A nanobody against a ketosteroid isomerase homolog

This site on a ketosteroid isomerase homolog from Sphingomonadales asks a binder to handle several kinds of chemistry at once. A helix displays methionine, alanine and isoleucine alongside threonine and arginine, while the neighboring strands and the C-terminal tail mix acidic and basic groups. A nanobody has to cover the nonpolar surface and still leave the polar groups with water or another partner. All structures and outcomes here come from a structural model, so they are plausible predictions that no experiment has checked.

Target sequence: MKKYQLSCALLIASLPAATPVAANHAAAEAMAADTRLIIDWGTAWKRHFEAGDTEKLRDMYEPDAVLMANGAPPKTGVDDILEFLGRNKKAGNQVTIDFANEDITIDGKYGYLTARYWMTITPPGARPINVMGRSFLVYKKGDDGRWRLWRDMDNQAPDVRAEDRPGR

Starting nanobody: QVQLVESGGGLVQAGDSLRLSCAASGRTSSLFSMGWFRQAPGKERERVASIYLKYGITDYADSVKGRFTISRDNAKRTLYLQMNTLKPEDTAVYYCAAFAPFRPDYWGQGTQVTVSS

Co-folded model of the target and the binder:
Amino acid sequence: MKKYQLSCALLIASLPAATPVAANHAAAEAMAADTRLIIDWGTAWKRHFEAGDTEKLRDMYEPDAVLMANGAPPKTGVDDILEFLGRNKKAGNQVTIDFANEDITIDGKYGYLTARYWMTITPPGARPINVMGRSFLVYKKGDDGRWRLWRDMDNQAPDVRAEDRPGR
Amino acid sequence: QVQLVESGGGLVQAGDSLRLSCAASGRTSSLFSMGWFRQAPGKERERVASIYLKYGITDYADSVKGRFTISRDNAKRTLYLQMNTLKPEDTAVYYCAAFAPFRPDYWGQGTQVTVSS
């Protein structure tokens, strides 16, 4: 007498929806990755700015970015911004700048950063000029996954003290 | 207010390891980041390592990258710096610092690290 085999007709395959816990982990990991990119953006910006390599800054800005520096008219568009940021190299000045980030917030494809800054400008044969204050920065994330600066505003602030400069 | 107290410094030989600790107390929930800084005699204070507390994102000075590791134990409210492969040029007073948005920075009193050749 033969025993019949069970037929195993299965199918399977529904794609599971992510659980709420797994979706929350993925969102938090994405925001952490974006926060890292904005931090690294600042590190790269400092290197290029101090070297006077303003063309290396070009792809770090939105084409329609606006820079609102303390005491200066707005610079509109990336070309005007790079001309302004290159002024120290053109004049033969040495420049250093350091930042301390105070807050970073990611909301979709926008990033908001507040940082203190310390900048030293040394003209040839002259005493250094020190300026310090706060920057408020708005970044946009492009479809290529890159974060670019869209709005950059700063002002000098008397509560930002020279002795608090982090160095490097 | 936040208070910071460093410990774990000492005299070691080149190639040794040390672990620094920074106990934080007070209103630590508003902190954005913490870091380790160092100052050698006759030099300006420099950043060694930072941690952004929201996502645990770390950042290091090039001179210590790969040798030093910053970390935090939130339950103990303690910041650590693991220093491996120490060199004489790592000799400095090491400071713990904490940063909150729009507030003065908080600093510890420092702990001496001396690395003999």

Residues are numbered sequentially along each chain, with no antibody numbering scheme.

The first candidate combines P101I and D105E in CDR3. The binder's Pro101 rests against target Glu102, and its Asp105 forms a salt bridge with target Arg116 while lying close to the like charge of Asp164. Computed binding goes down sharply, and the nanobody has no reliable placement. Losing proline's rigidity or lengthening the acid could be responsible, but the two cannot be separated.

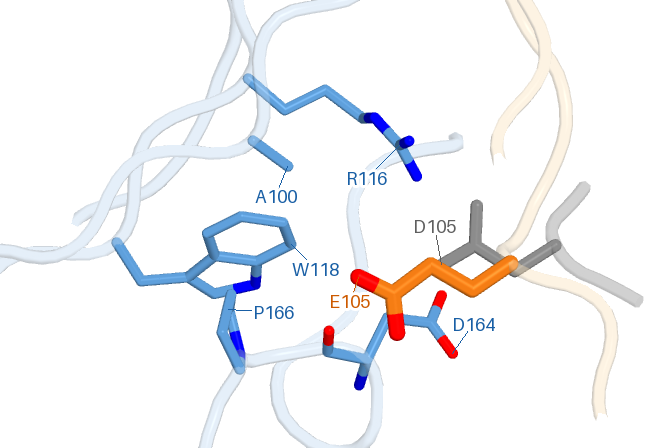
D105E near target Arg116, Trp118 and Asp164, with the old side chain gray, the new one orange and target residues blue. Each close-up shows one of several predicted models, with close polar atoms joined by dashes; the discussion ignores those that don't recur across predictions.

F32W enlarges a CDR1 phenylalanine that lies along the target strand from Asn101 to Ile104. This candidate is a far poorer predicted binder than the starting design. Its contacts cannot be read with confidence, though the indole may be too bulky for a space that suits a phenyl ring.

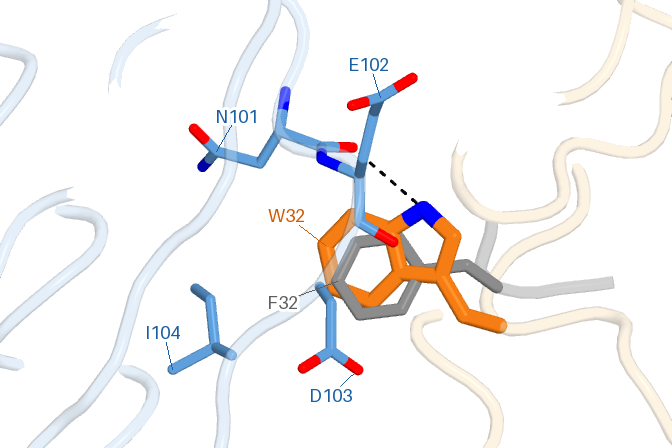
F32W beside target Asn101, Glu102, Asp103 and Ile104.

F32L replaces the same ring, on the same stretch of strand, with a smaller aliphatic group. The calculation strongly disfavors it and settles on no clear binding mode. Taken with tryptophan, this suggests that hydrophobicity is not enough, and that the size and flat shape of phenylalanine matter.

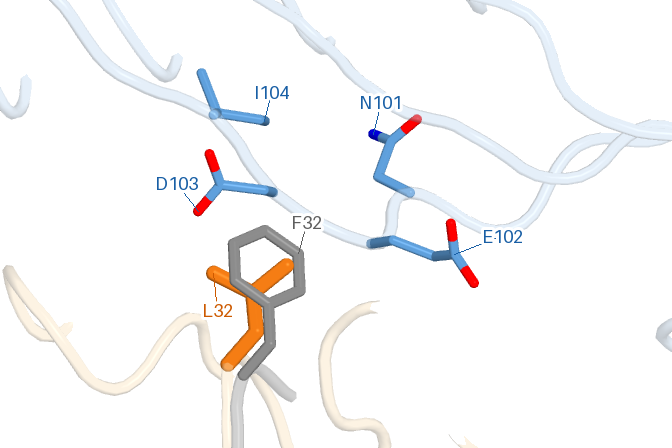
F32L beside the target strand from Asn101 to Ile104.

In CDR3, F102H alters a residue that touches target Glu102 and Thr114 and hydrogen bonds to that glutamate through its backbone. Computed binding falls far below that of the start. No dependable complex emerges to show why the smaller, more polar ring has this effect.

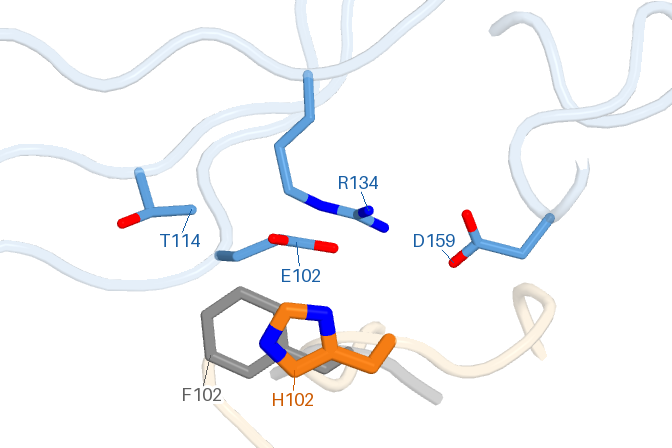
F102H with target Glu102, Thr114 and Arg134.

Y55F and I57N come together in CDR2, facing the target helix. The binder's Tyr55 contacts Met31 and Ala32 of that helix, and its Ile57 covers Ala32, Thr35, Arg36 and Ile39. The pair is heavily disfavored by the calculation, and the docking becomes uncertain. I suspect the polar amide replacing a well-packed isoleucine, but the lost tyrosine hydroxyl cannot be excluded.

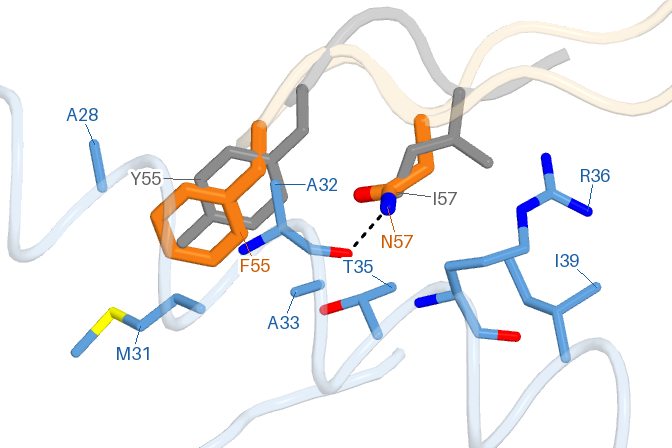
Y55F and I57N with target Met31, Ala32, Thr35, Arg36 and Ile39.

The next candidate pairs Y52E with F102N. Tyr52 in CDR2 leans on target Ile39 and hydrogen bonds to Asn101, while the binder's Phe102 covers target Glu102 and Thr114. The result is a much poorer predicted binder, with no trustworthy geometry. Removing both rings probably sacrifices packing, and a carboxylate beside Ile39 may be costly to bury.

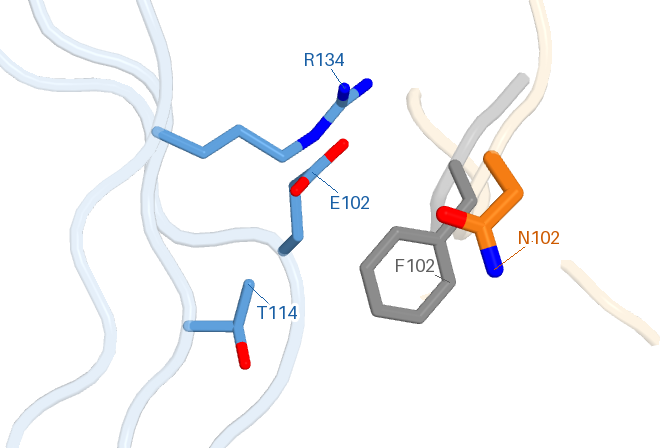
F102N laid onto the earlier design's pose, with target Glu102, Thr114 and Arg134.

Y55W, again made on the starting design, puts an indole where tyrosine meets target Met31 and Ala32. Computed binding goes up, and this becomes the best design so far. Trp55 keeps target Ala32, gives up Met31 and reaches Thr35 and Ile104. The broader ring seems to help by spanning nonpolar surface from helix to strand.

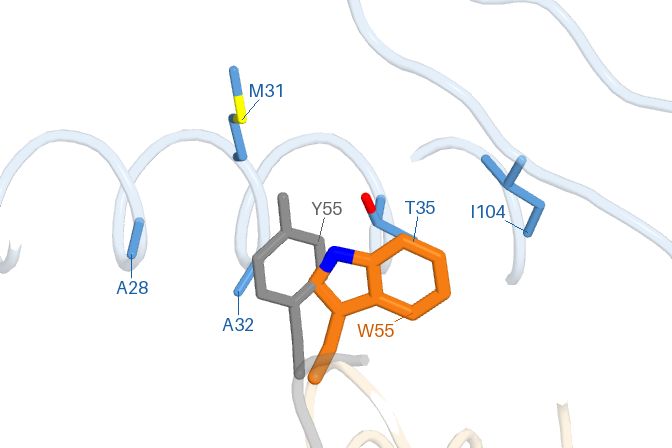
Y55W among target Met31, Ala32, Thr35 and Ile104.

With Trp55 carried forward, F102M substitutes a flexible thioether for the ring that now contacts target Glu102, Thr114 and Arg134. The calculation disfavors this by a wide margin. No reliable structure explains the loss, but simply staying nonpolar is evidently insufficient here.

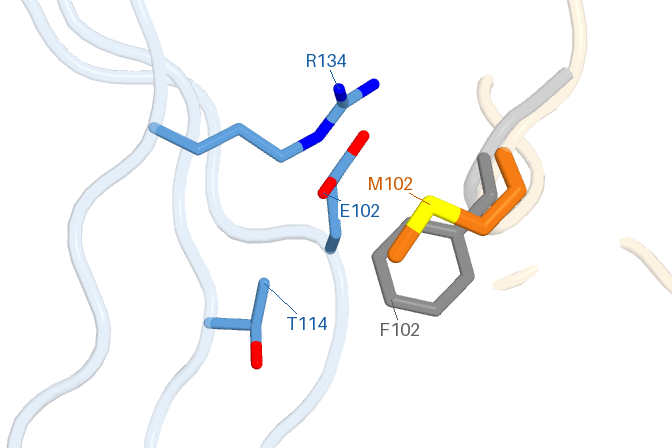
F102M next to target Glu102, Thr114 and Arg134.

W55S and I57E change CDR2 where the binder's Trp55 touches target Ala32, Thr35 and Ile104, and its Ile57 touches Thr35, Arg36 and Ile39. Computed binding drops steeply, leaving the complex poorly defined. Serine probably covers too little surface, and any attraction between the glutamate and target Arg36 apparently cannot compensate, although neither substitution is tested alone.

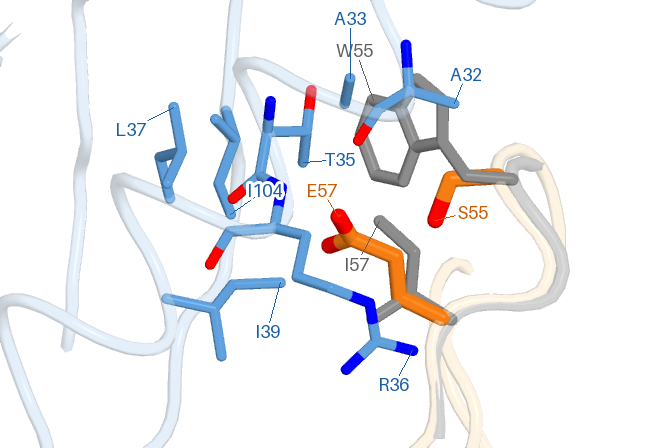
W55S and I57E laid onto the earlier design's pose, with target Ala32, Thr35, Arg36, Ile39 and Ile104.

D59S trims a CDR2 aspartate that only grazes target Ile39 and Thr43. It is a far poorer predicted binder than the best design so far and cannot be placed with confidence. Such slight contacts do not explain so large an effect. The aspartate might support the nanobody's own conformation, but that is a guess.

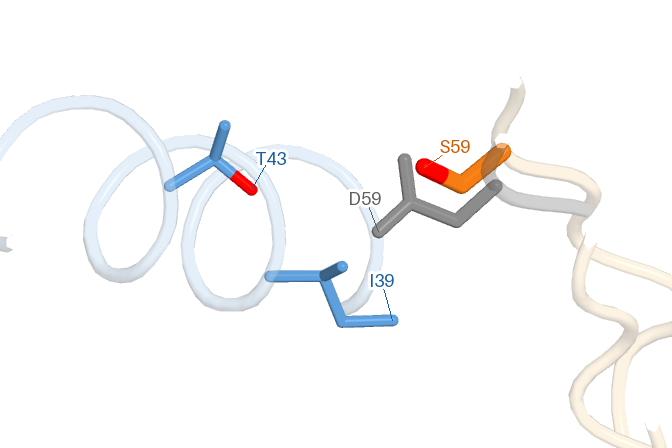
D59S near target Ile39 and Thr43.

D105N neutralizes the CDR3 aspartate that pairs with target Arg116 and sits near Asp164. The calculation favors it, so Asn105 joins Trp55 in the best design so far. The asparagine hydrogen bonds to Arg116 and to the backbone of Asp164, which suggests that it keeps a useful polar link while shedding the repulsion. Elsewhere, the binder's framework Arg45 shifts its hydrogen bonding from the backbone of target Glu163 to that of Arg165, Pro166 and Arg168, and Trp55 loses touch with target Ile104.

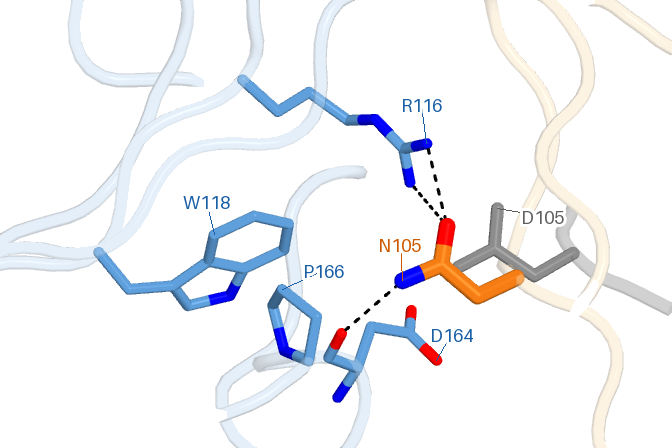
D105N with target Arg116, Trp118, Asp164 and Pro166.

On this background, F102Q puts an amide in place of the ring lying against target Glu102, Thr114 and Arg134. Computed binding is essentially unchanged, and phenylalanine is retained. Gln102 loses the packing but keeps the backbone hydrogen bond to target Glu102, so the ring may be dispensable in this setting. The contacts do not explain why histidine and methionine fare so differently, though both were tried before Asn105 was present.

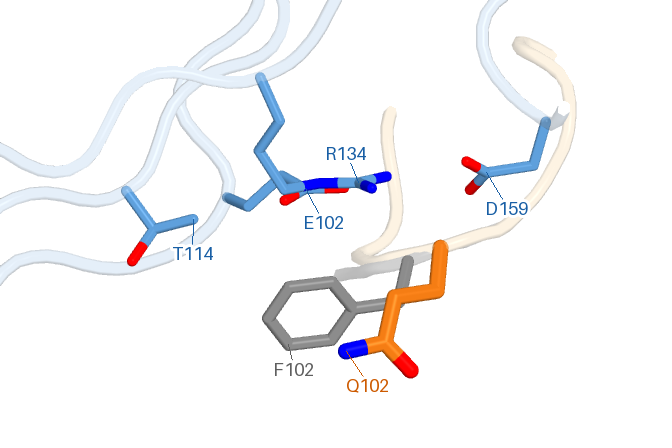
F102Q with target Glu102, Thr114, Arg134 and Asp159.

N105Q adds a methylene to the residue that hydrogen bonds to target Arg116 and the Asp164 backbone. This candidate is a poorer predicted binder, and asparagine stays. Gln105 keeps the backbone bond and touches target Trp118 and Asp164, but loses Arg116, while the binder's Arg45 and Phe99 both release target Pro166. The longer side chain probably places its amide badly for the arginine.

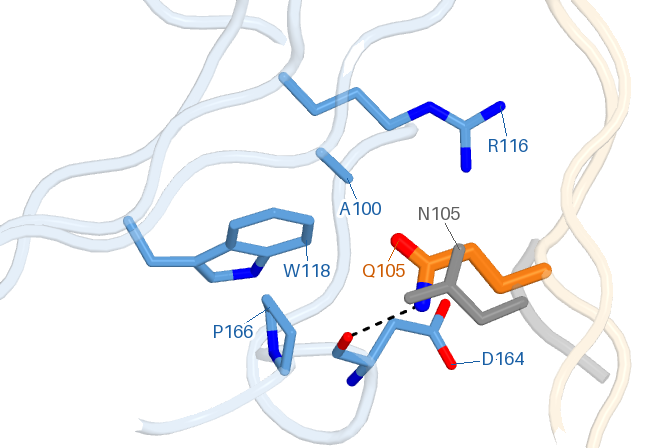
N105Q among target Arg116, Trp118, Asp164 and Pro166.

F32Y and I57L add a hydroxyl to the ring on target Asn101 through Ile104 and move a branch in the side chain on target Thr35, Arg36 and Ile39. Together they are strongly disfavored by the calculation. Tyr32 hydrogen bonds to the Ile104 backbone but no longer packs against Asn101 or Ile104, and Leu57 loses Ile39. The binder's Arg45 and Phe99 again release target Pro166. Lost packing seems to outweigh the gains, which include contact between binder Asn105 and target Asp164 and separation of binder Asp59 from the like charge of target Asp40. Neither substitution can be blamed alone.

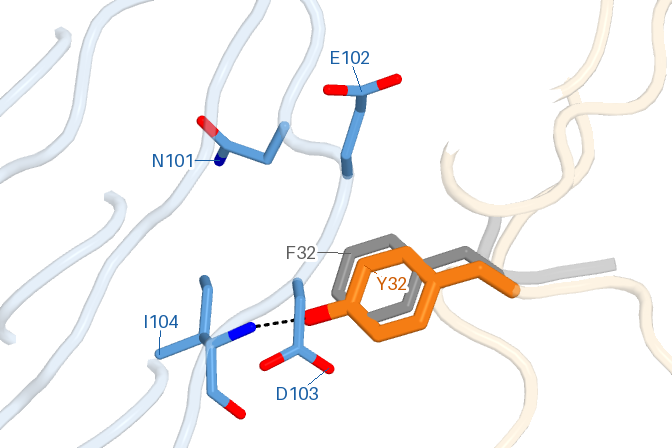
F32Y along target Asn101, Glu102, Asp103 and Ile104.

F99L and P101K both fall in CDR3, where Phe99 contacts target Ala100 and Pro166, and Pro101 contacts target Glu102. This candidate is a better predicted binder, and both substitutions are kept. Leu99 sits against target Glu102 and Arg116, and Lys101 lies along target Asp103 and forms a salt bridge with it. The binder's Asn105 adds packing and a backbone hydrogen bond to target Asp164, while its Arg45 leaves the end of the tail and returns to target Glu163. A positive charge facing the acidic strand is an appealing explanation, but the leucine or the removal of proline may contribute as much.

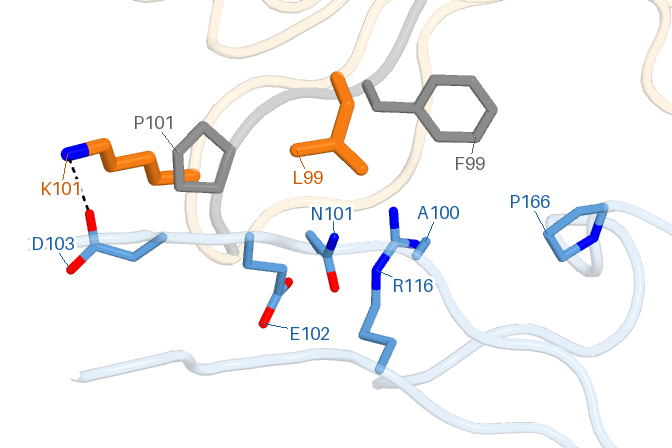
F99L and P101K with target Ala100, Glu102, Asp103, Arg116 and Pro166.

The best design overall carries Y55W, F99L, P101K and D105N. It is a far better predicted binder than the start, and its interface is modelled with confidence.

Final nanobody: QVQLVESGGGLVQAGDSLRLSCAASGRTSSLFSMGWFRQAPGKERERVASIYLKWGITDYADSVKGRFTISRDNAKRTLYLQMNTLKPEDTAVYYCAALAKFRPNYWGQGTQVTVSS

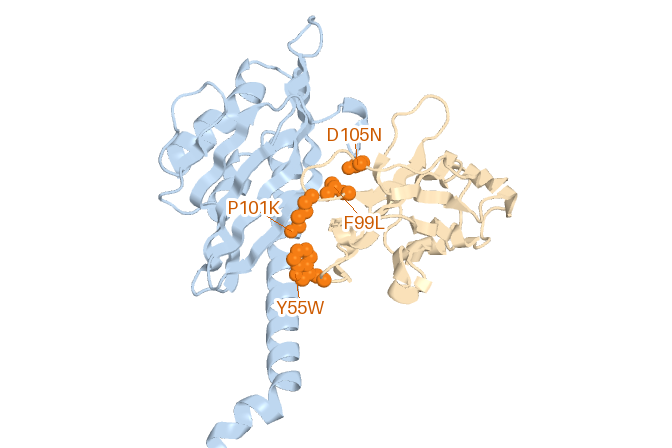
The final complex, with the target pale blue, the binder pale orange and the side chains of Y55W, F99L, P101K and D105N as orange spheres.

Against the target helix, the predictions favor substantial nonpolar side chains in CDR2: tryptophan at 55, with Ile57 and Tyr52 retained, although those two were only changed in pairs. Against the strand from Asn101 to Ile104, they favor phenylalanine at binder position 32, and leucine at 99 together with a lysine at 101 that reaches target Asp103. Between target Arg116 and Asp164, they favor a short neutral amide at 105. The binder's framework Phe37, Arg45, Arg47 and Trp107 hold the target's tail in the model, but were never varied.

The predictions argue against resizing binder Phe32, putting an acid or a longer amide at 105, making the helix-facing residues polar, or trimming Asp59 to serine. At binder position 102, phenylalanine and glutamine both preserve the backbone hydrogen bond and are about equally favored, whereas histidine and methionine are choices to avoid on the computed evidence.